# A nanobody against a helical face of a cyanobacterial carrier domain

A helical surface that mixes aromatic, aliphatic and polar side chains poses a chemical problem: a binder has to cover the greasy groups while leaving the polar ones with hydrogen-bond partners or water. Here that surface belongs to a carrier domain-containing protein from Cyanophyceae. All structures and outcomes below are computed predictions, and real binding may differ.

Target sequence: MQINHLITISNSGQSQIAETIQAWLVNQFAERLEIDPEDIDIHEPFDNYDLNSVETIILLKKLENWLGRNLNPTLIFNYPNIAELAKRLAEETSATRQKA

Starting nanobody: QVQLQESGGGLVQPGGSLRLSCAASGFSLSLYNSYWVRQAPEKGLEWVSTISAIDGGTYYKDSVKGRFTVSRDNAKNTLYLQMNSLKPEDAAQYYCAKGGGGYPDGYSDLDALDYRGQGTQVTVSS

Folding the sequences together gives this model.
């Protein structure tokens, strides 16, 4: 099975993509909370941001528009902080990039 | 709130060079794809170049590849287009535009958005 070799080769690109996604998410939350992006804790669970269902949908829609693709709406629950969500999205983005 | 201001156009001879600038405010260029597009009188809006936020990749229309270079300075929040070996067919109003952050496909982001500047004219005379 060669899957582990391919994953290893692509991981450096995923790290850069994850950093960009993480920075974008930090800015969205900093804007929402009206605080300095430097004060955002990327490991803080989304539940602690006190987002209602409408705000969660809006965030997911902004993220879909920014990435340019549909997203599984359960991602925010399965990857429940900025760091974990960005890492997962970078993995998905790297898989799409292999098409090019 | 989102604003883009193009500059650096002018009149050049064939084979000349120009450097266009696009000063952005209200958003960070490092987090969004940036586009250069152009419009000539007999053509509609034409994609020229893209710099991708998510991976830093640069992309060019075939007819400008090797002659044009897109870049950005994140500290100045400014996008650039270096245009070398200019040809009469490059004459147009040039605009920068803000896209999304993921895939640099140049599609609905440009069609759906008013996020472009007033443009800067490039004229190539013989």
């Amino acid at each position: 099975m060669q899957i582990n070799h391919l994953i290893t080769i692509s991981n450096s690109g995923q790290s850069q993509i994850a950093e960009t996604i993480q920075a974008w998410l930090v800015n969205q939350f900093a804007e929402r909370l009206e605080i300095d992006p430097e004060d955002i804790d990327i490991h803080e669970p989304f539940d602690n941001y006190d987002l209602n269902s409408v705000e969660t949908i809006i965030l997911l829609k902004k993220l879909e528009n920014w990435l340019g693709r549909n997203l599984n709406p359960t991602l925010i629950f399965n990857y429940p902080n900025i760091a974990e969500l960005a890492k997962r999205l970078a993995e998905e983005t790297s898989a799409t990039r292999q098409k090019a | 709130q989102v604003q883009l201001q193009e500059s650096g156009g002018g009149l050049v001879q064939p084979g000349g060079s120009l450097r266009l600038s696009c000063a952005a405010s209200g958003f960070s260029l490092s987090l969004y794809n940036s586009y250069w597009v152009r419009q000539a009188p007999e053509k509609g809006l034409e994609w020229v170049s893209t710099i991708s936020a998510i991976d830093g990749g640069t992309y060019y229309k075939d007819s400008v590849k090797g002659r044009f270079t897109v870049s950005r300075d994140n500290a100045k929040n400014t996008l650039y287009l270096q245009m070398n070996s200019l040809k009469p067919e490059d004459a147009a109003q040039y605009y920068c535009a803000k896209g999304g952050g993921g895939y640099p496909d140049g599609y609905s982001d440009l069609d759906a958005l008013d996020y472009r500047g007033q443009g800067t004219q490039v004229t190539v005379s013989s």

Numbering is sequential along each chain and follows no antibody scheme. Swaps are always in the binder, whose binding loops are CDR1, CDR2 and CDR3. Each variant is compared with its parent, the best design so far.

## The loops around target W24 and W66

Problem: G101Y replaces a CDR3 glycine whose backbone hydrogen-bonds to the backbone of target W66. Is this variant predicted to be a stronger or a weaker binder?

Solution: Weaker, by prediction, and no reliable pose emerges. Glycine may allow a close approach or a backbone turn that tyrosine hinders. The starting design remains the parent.

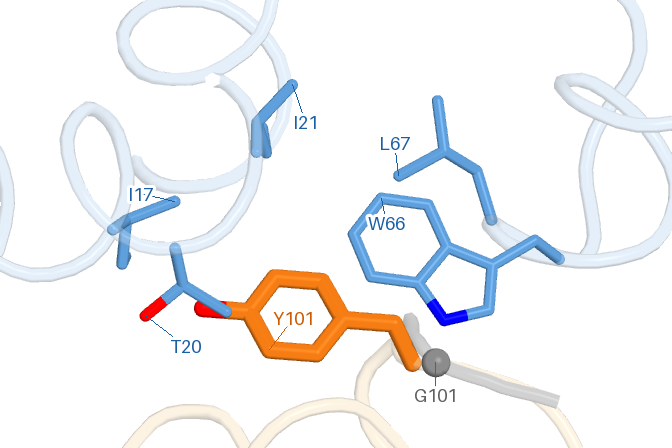
G101Y is shown near target I17, T20, W66 and L67, with the old residue gray, the new one orange and the target blue. Here and below, any dashes link polar atoms that lie close in one sampled model; the text goes by what most predictions agree on, which may be fewer bonds.

Problem: I54S changes a CDR2 residue resting on target I17 and I21, while G102Y changes another glycine bonded to the backbone of target W66. Is there reason to worry about binding?

Solution: Yes, binding is predicted to worsen, and the pose is uncertain. Lost hydrophobic surface or added bulk could be responsible.

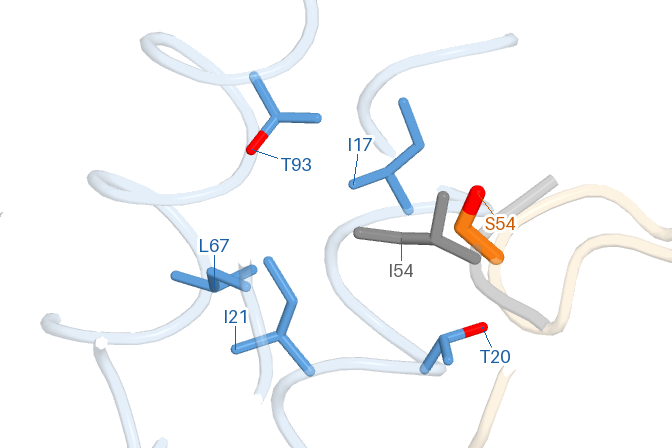
I54S is overlaid on the parent's pose beside target I17 and I21.

Problem: L31V shortens a CDR1 leucine that lies against target A23 and W24 and has a backbone hydrogen bond to W66. A53F enlarges a CDR2 alanine grazing target T20. Does the pair raise, lower or preserve predicted binding?

Solution: It lowers it, leaving no dependable pose. Valine may reach too little of the target, or phenylalanine may lack room.

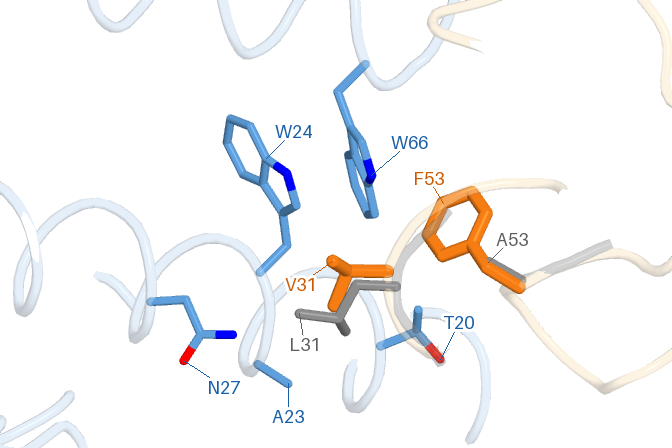
L31V and A53F are overlaid on the parent's pose near target T20, A23 and W24.

Problem: L31I reshapes the leucine on target A23 and W24, and A53D puts a charge beside target T20. Does this compromise predicted binding?

Solution: Yes, it does, and the binder's placement is unclear. Branching nearer the backbone and partial burial of an acid are both plausible costs.

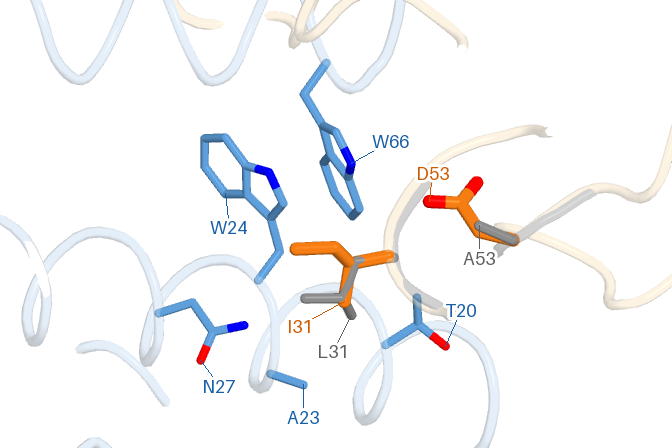
L31I and A53D appear on the parent's pose with target T20, A23 and W24.

Problem: I54Q makes the residue on target I17 and I21 polar, and G100M adds a side chain where CDR3 brushes target W66. Would this variant be expected to bind less well than the parent?

Solution: Yes, less well, with no trustworthy pose. Glutamine may suit the greasy patch poorly, or methionine may crowd the loop.

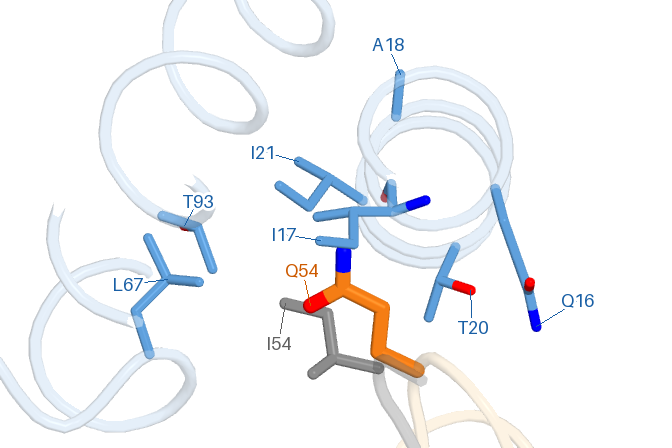
I54Q is superimposed on the parent's pose among target I17, T20 and I21.

Problem: Y32R replaces a CDR1 tyrosine that hydrogen-bonds to target W24 and leans on W66. G102N alters a glycine bonded to that same W66. Is there a cost in binding?

Solution: Yes, predicted binding falls, and the pose is unresolved. Arginine probably mimics the ring poorly, though asparagine could also disturb the backbone contact.

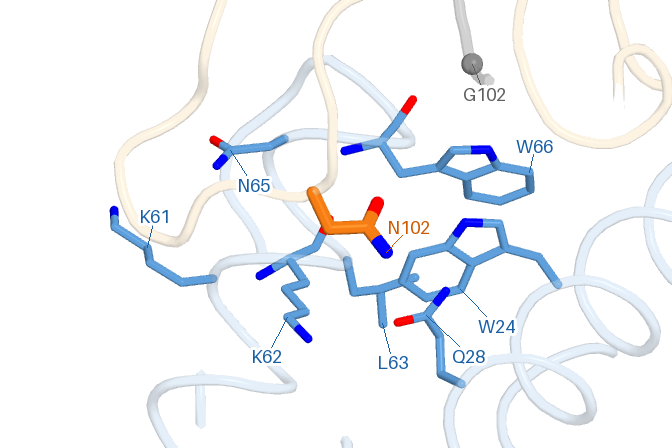
G102N is laid onto the parent's pose near target N65 and W66.

Problem: L31I, at the contact with target A23 and W24, is paired with G102M, at the backbone bond to target W66. Is the predicted binder stronger or weaker?

Solution: Weaker, it seems. Without a reliable pose, contacts cannot say which swap matters. The parent is still the starting design.

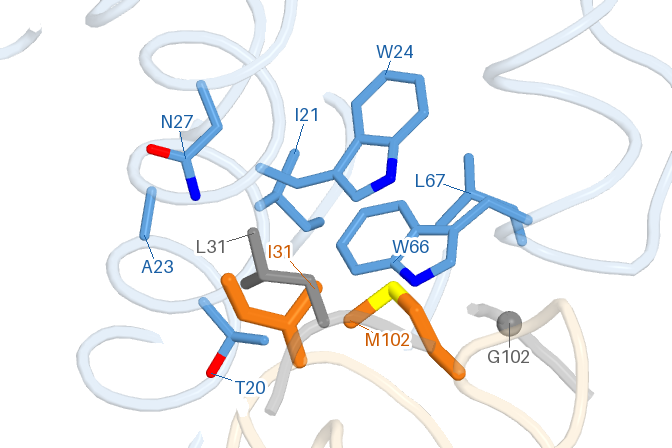
L31I and G102M are shown with target A23, W24, W66 and L67.

## The rim at target Q16, N27 and R97, and its neighbors

Problem: S28T in CDR1 and G106S in CDR3 change two residues with no lasting target contact. Is there reason to worry about binding?

Solution: No, binding is predicted to improve, and both swaps enter the parent. Binder T28 hydrogen-bonds to target N27, and binder Y103 gains a hydrogen bond to target R97, while S106 makes no lasting contact. Threonine's methyl may orient its hydroxyl, or serine may reshape CDR3; the effects are not separated.

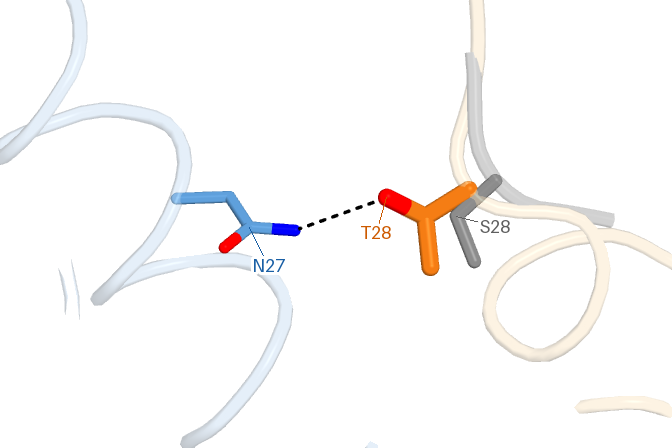
S28T is shown beside target N27.

Problem: L31I again alters the leucine on target A23 and W24. D55T replaces a CDR2 aspartate with a salt bridge to target R97 and a backbone hydrogen bond to Q16. Is predicted binding raised, lowered or preserved?

Solution: It is lowered sharply, and no pose is convincing. Neutral threonine cannot form the salt bridge, a likely cost, although L31I may contribute.

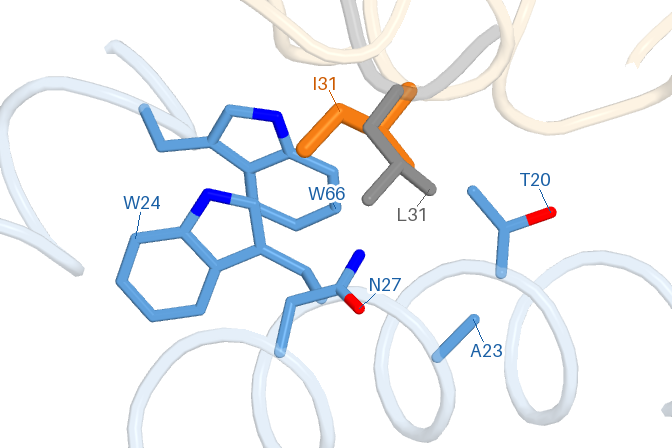
L31I is shown among target A23, W24, N27 and W66.

Problem: I54N puts an amide in place of the isoleucine on target I17 and I21. Y103W enlarges a CDR3 ring that touches target I17, T93 and R97 and hydrogen-bonds to the arginine. Is predicted binding compromised?

Solution: Yes, severely, and the pose is uncertain. Asparagine may sacrifice hydrophobic packing, and tryptophan may be too large.

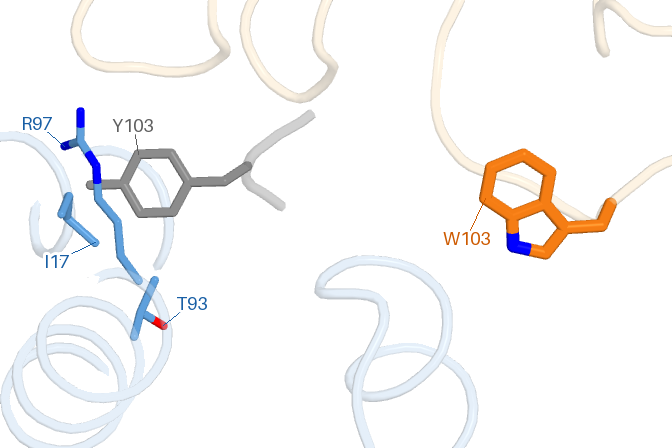
Y103W is overlaid on the parent's pose with target I17, T93 and R97.

Problem: A53L and G56S enlarge CDR2 residues that lightly touch target T20 and Q16, respectively. Would this variant be expected to bind less well?

Solution: Yes, far less well, with no settled placement. Crowding at position 53 would fit the phenylalanine and aspartate variants too, but each carries a second swap.

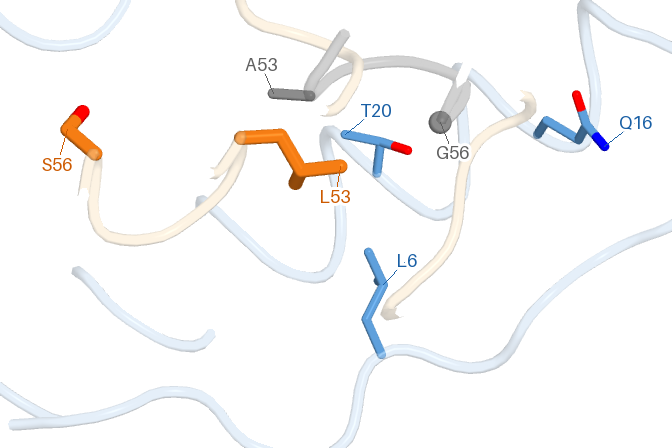
A53L and G56S are shown with target L6, Q16 and T20.

Problem: G56Q gives a long polar side chain to the glycine grazing target Q16. L113I changes a CDR3 residue with no lasting target contact. Is there a cost in binding?

Solution: No, predicted binding gains greatly, and both swaps carry forward. Binder Q56 hydrogen-bonds to target Q16, while I113 still makes no lasting contact. Glutamine's reach and its amide offer a likely explanation, though an indirect effect of I113 remains possible.

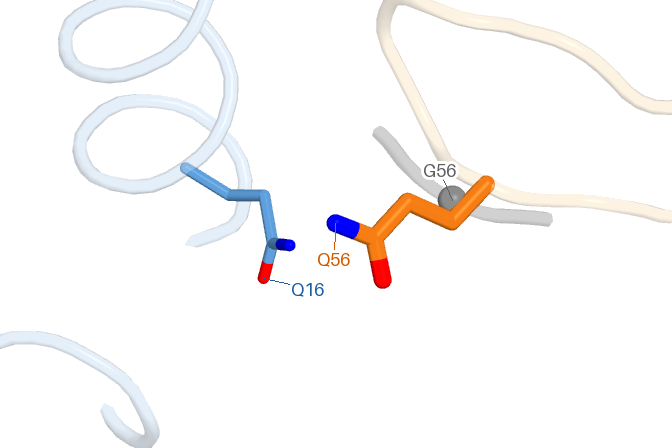
G56Q is shown beside target Q16.

## The surface spanning target W24, W66, L67 and T93

Problem: Y32A removes the tyrosine ring that engages target W24 and W66, while A53Y adds a ring next to target T20. Is this a stronger or a weaker candidate?

Solution: It is predicted to be much weaker, and its pose is unreliable. A gap at position 32, crowding at 53, or both could explain this.

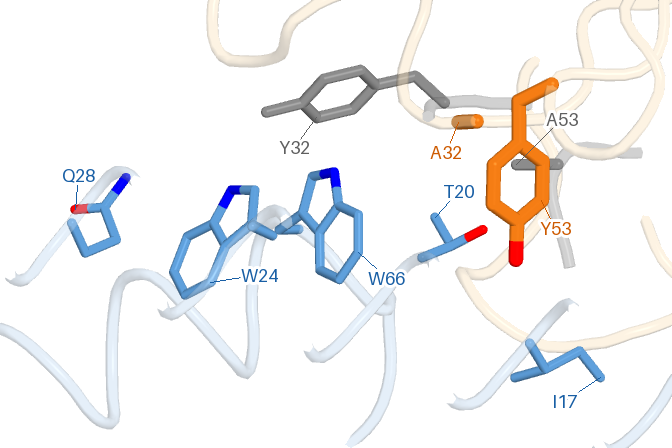
Y32A and A53Y are shown with target T20, W24 and W66.

Problem: Y103G removes the side chain that rests on target T93 and R97 and hydrogen-bonds to the latter. Is there reason to worry about binding?

Solution: No, predicted binding improves, and this variant becomes the parent. Binder G103 only skims target W66 and L67, but binder D55 now lies against target R97. This swap acts alone, so the gain is its own. Removing the ring may let the neighboring loops settle more favorably.

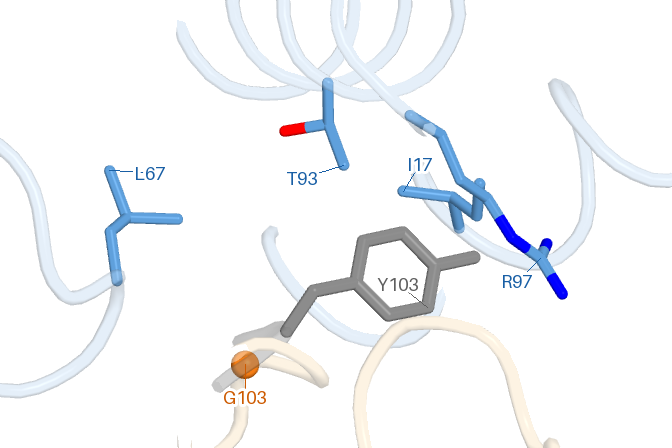
Y103G is shown with target I17, L67, T93 and R97.

Problem: I54L reshapes an isoleucine that in this parent sits on target W66 and L67. G102P replaces the glycine bonded to the backbone of target W66. Is predicted binding raised, lowered or preserved?

Solution: It is lowered greatly. Binder P102 touches target W66 and L67, but the backbone bond is gone. Binder L54 moves to target I17, making both packing contact and a backbone hydrogen bond. New hydrogen bonds join binder A53 to target T20 and binder Y107 to target R97, yet binder Y32 loses its hold on target W24, and binder D55 its packing with R97. Proline, rigid and lacking an amide hydrogen, may force this rearrangement, though leucine could share the blame.

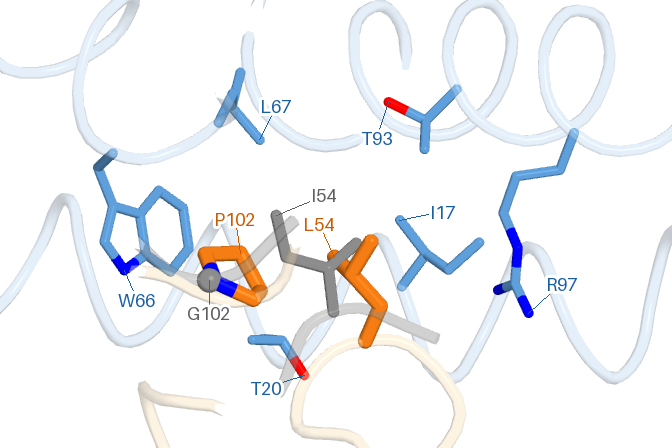
I54L and G102P are shown among target I17, T20, W66, L67 and R97.

Problem: I54L, at the contact with target W66 and L67, now comes with G99A, at a CDR3 position with no lasting target contact. Is predicted binding compromised?

Solution: Yes, badly, with no dependable pose. Two poor results with leucine suggest that shape matters at position 54, but alanine might also distort CDR3.

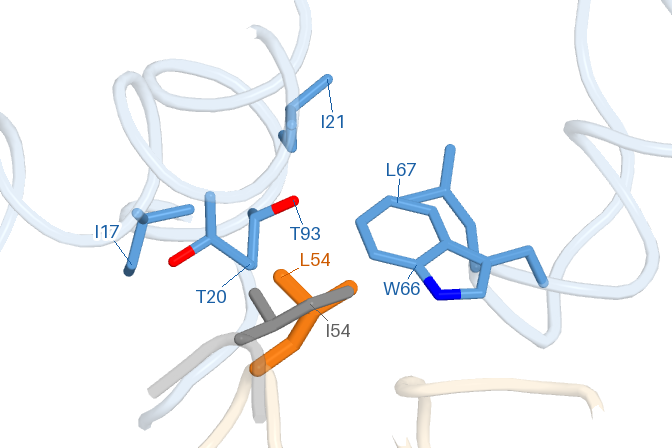
I54L is shown near target I17, I21, W66 and L67.

Problem: L31I changes the leucine against target T20, A23 and W24. Y32F removes the hydroxyl from the tyrosine that hydrogen-bonds to target W24 and touches both tryptophans. Would this variant be expected to bind less well?

Solution: Yes, less well, so the parent stays. Binder I31 keeps target A23, W24 and the backbone bond to W66, but trades T20 for N27. Binder F32 retains only target W66. Losing the tyrosine's link to W24 is a plausible cause, although every variant with a swap at position 31 also fares poorly.

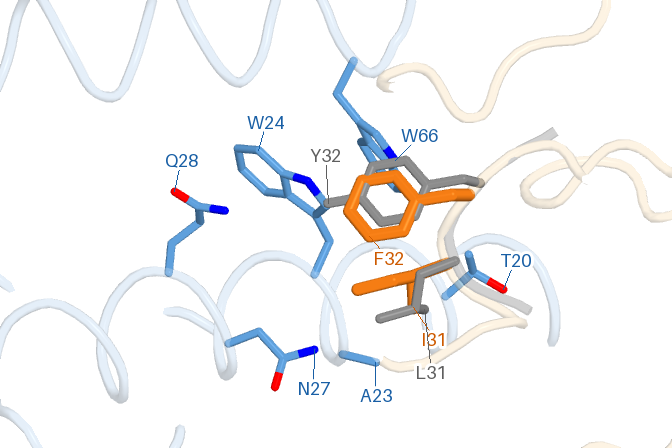
L31I and Y32F are shown with target T20, A23, W24, N27 and W66.

## The whole interface

The best design carries S28T, G56Q, Y103G, G106S and L113I. It is predicted to bind far better than the start, with a confidently modelled interface.

Final nanobody: QVQLQESGGGLVQPGGSLRLSCAASGFTLSLYNSYWVRQAPEKGLEWVSTISAIDQGTYYKDSVKGRFTVSRDNAKNTLYLQMNSLKPEDAAQYYCAKGGGGGPDSYSDLDAIDYRGQGTQVTVSS

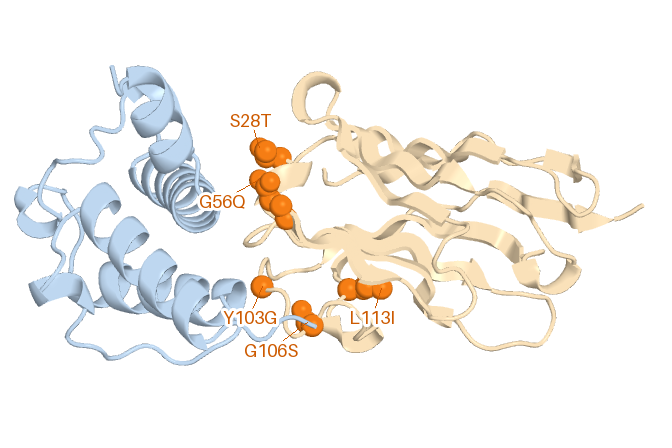
The final complex shows the target in pale blue and the binder in pale orange, with side chains that differ from the start as orange spheres.

The predictions favor an interface built around target W24 and W66. Binder L31 covers target T20, A23 and W24 and makes a backbone bond to W66. Binder Y32 supplies a ring for both tryptophans and a hydrogen bond to W24. Binder I54 offers a branched hydrophobic side chain to target W66 and L67, binder G102 pairs its backbone with that of W66, and acidic binder D55 lies against target R97.

At the rim, the predictions favor polar side chains that can reach target amides, as binder T28 does with N27 and binder Q56 with Q16, although each arrives with a partner swap. At binder position 103, glycine is preferred to tyrosine despite the ring's contacts.

The predictions argue against replacing binder G101 with tyrosine or giving G102 a side chain. They also disfavor enlarging A53, replacing Y32 or D55, making position 54 polar, and treating leucine and isoleucine as interchangeable at 31 or 54. Apart from G101Y, these warnings rest on paired swaps, so blame for any one position remains an inference.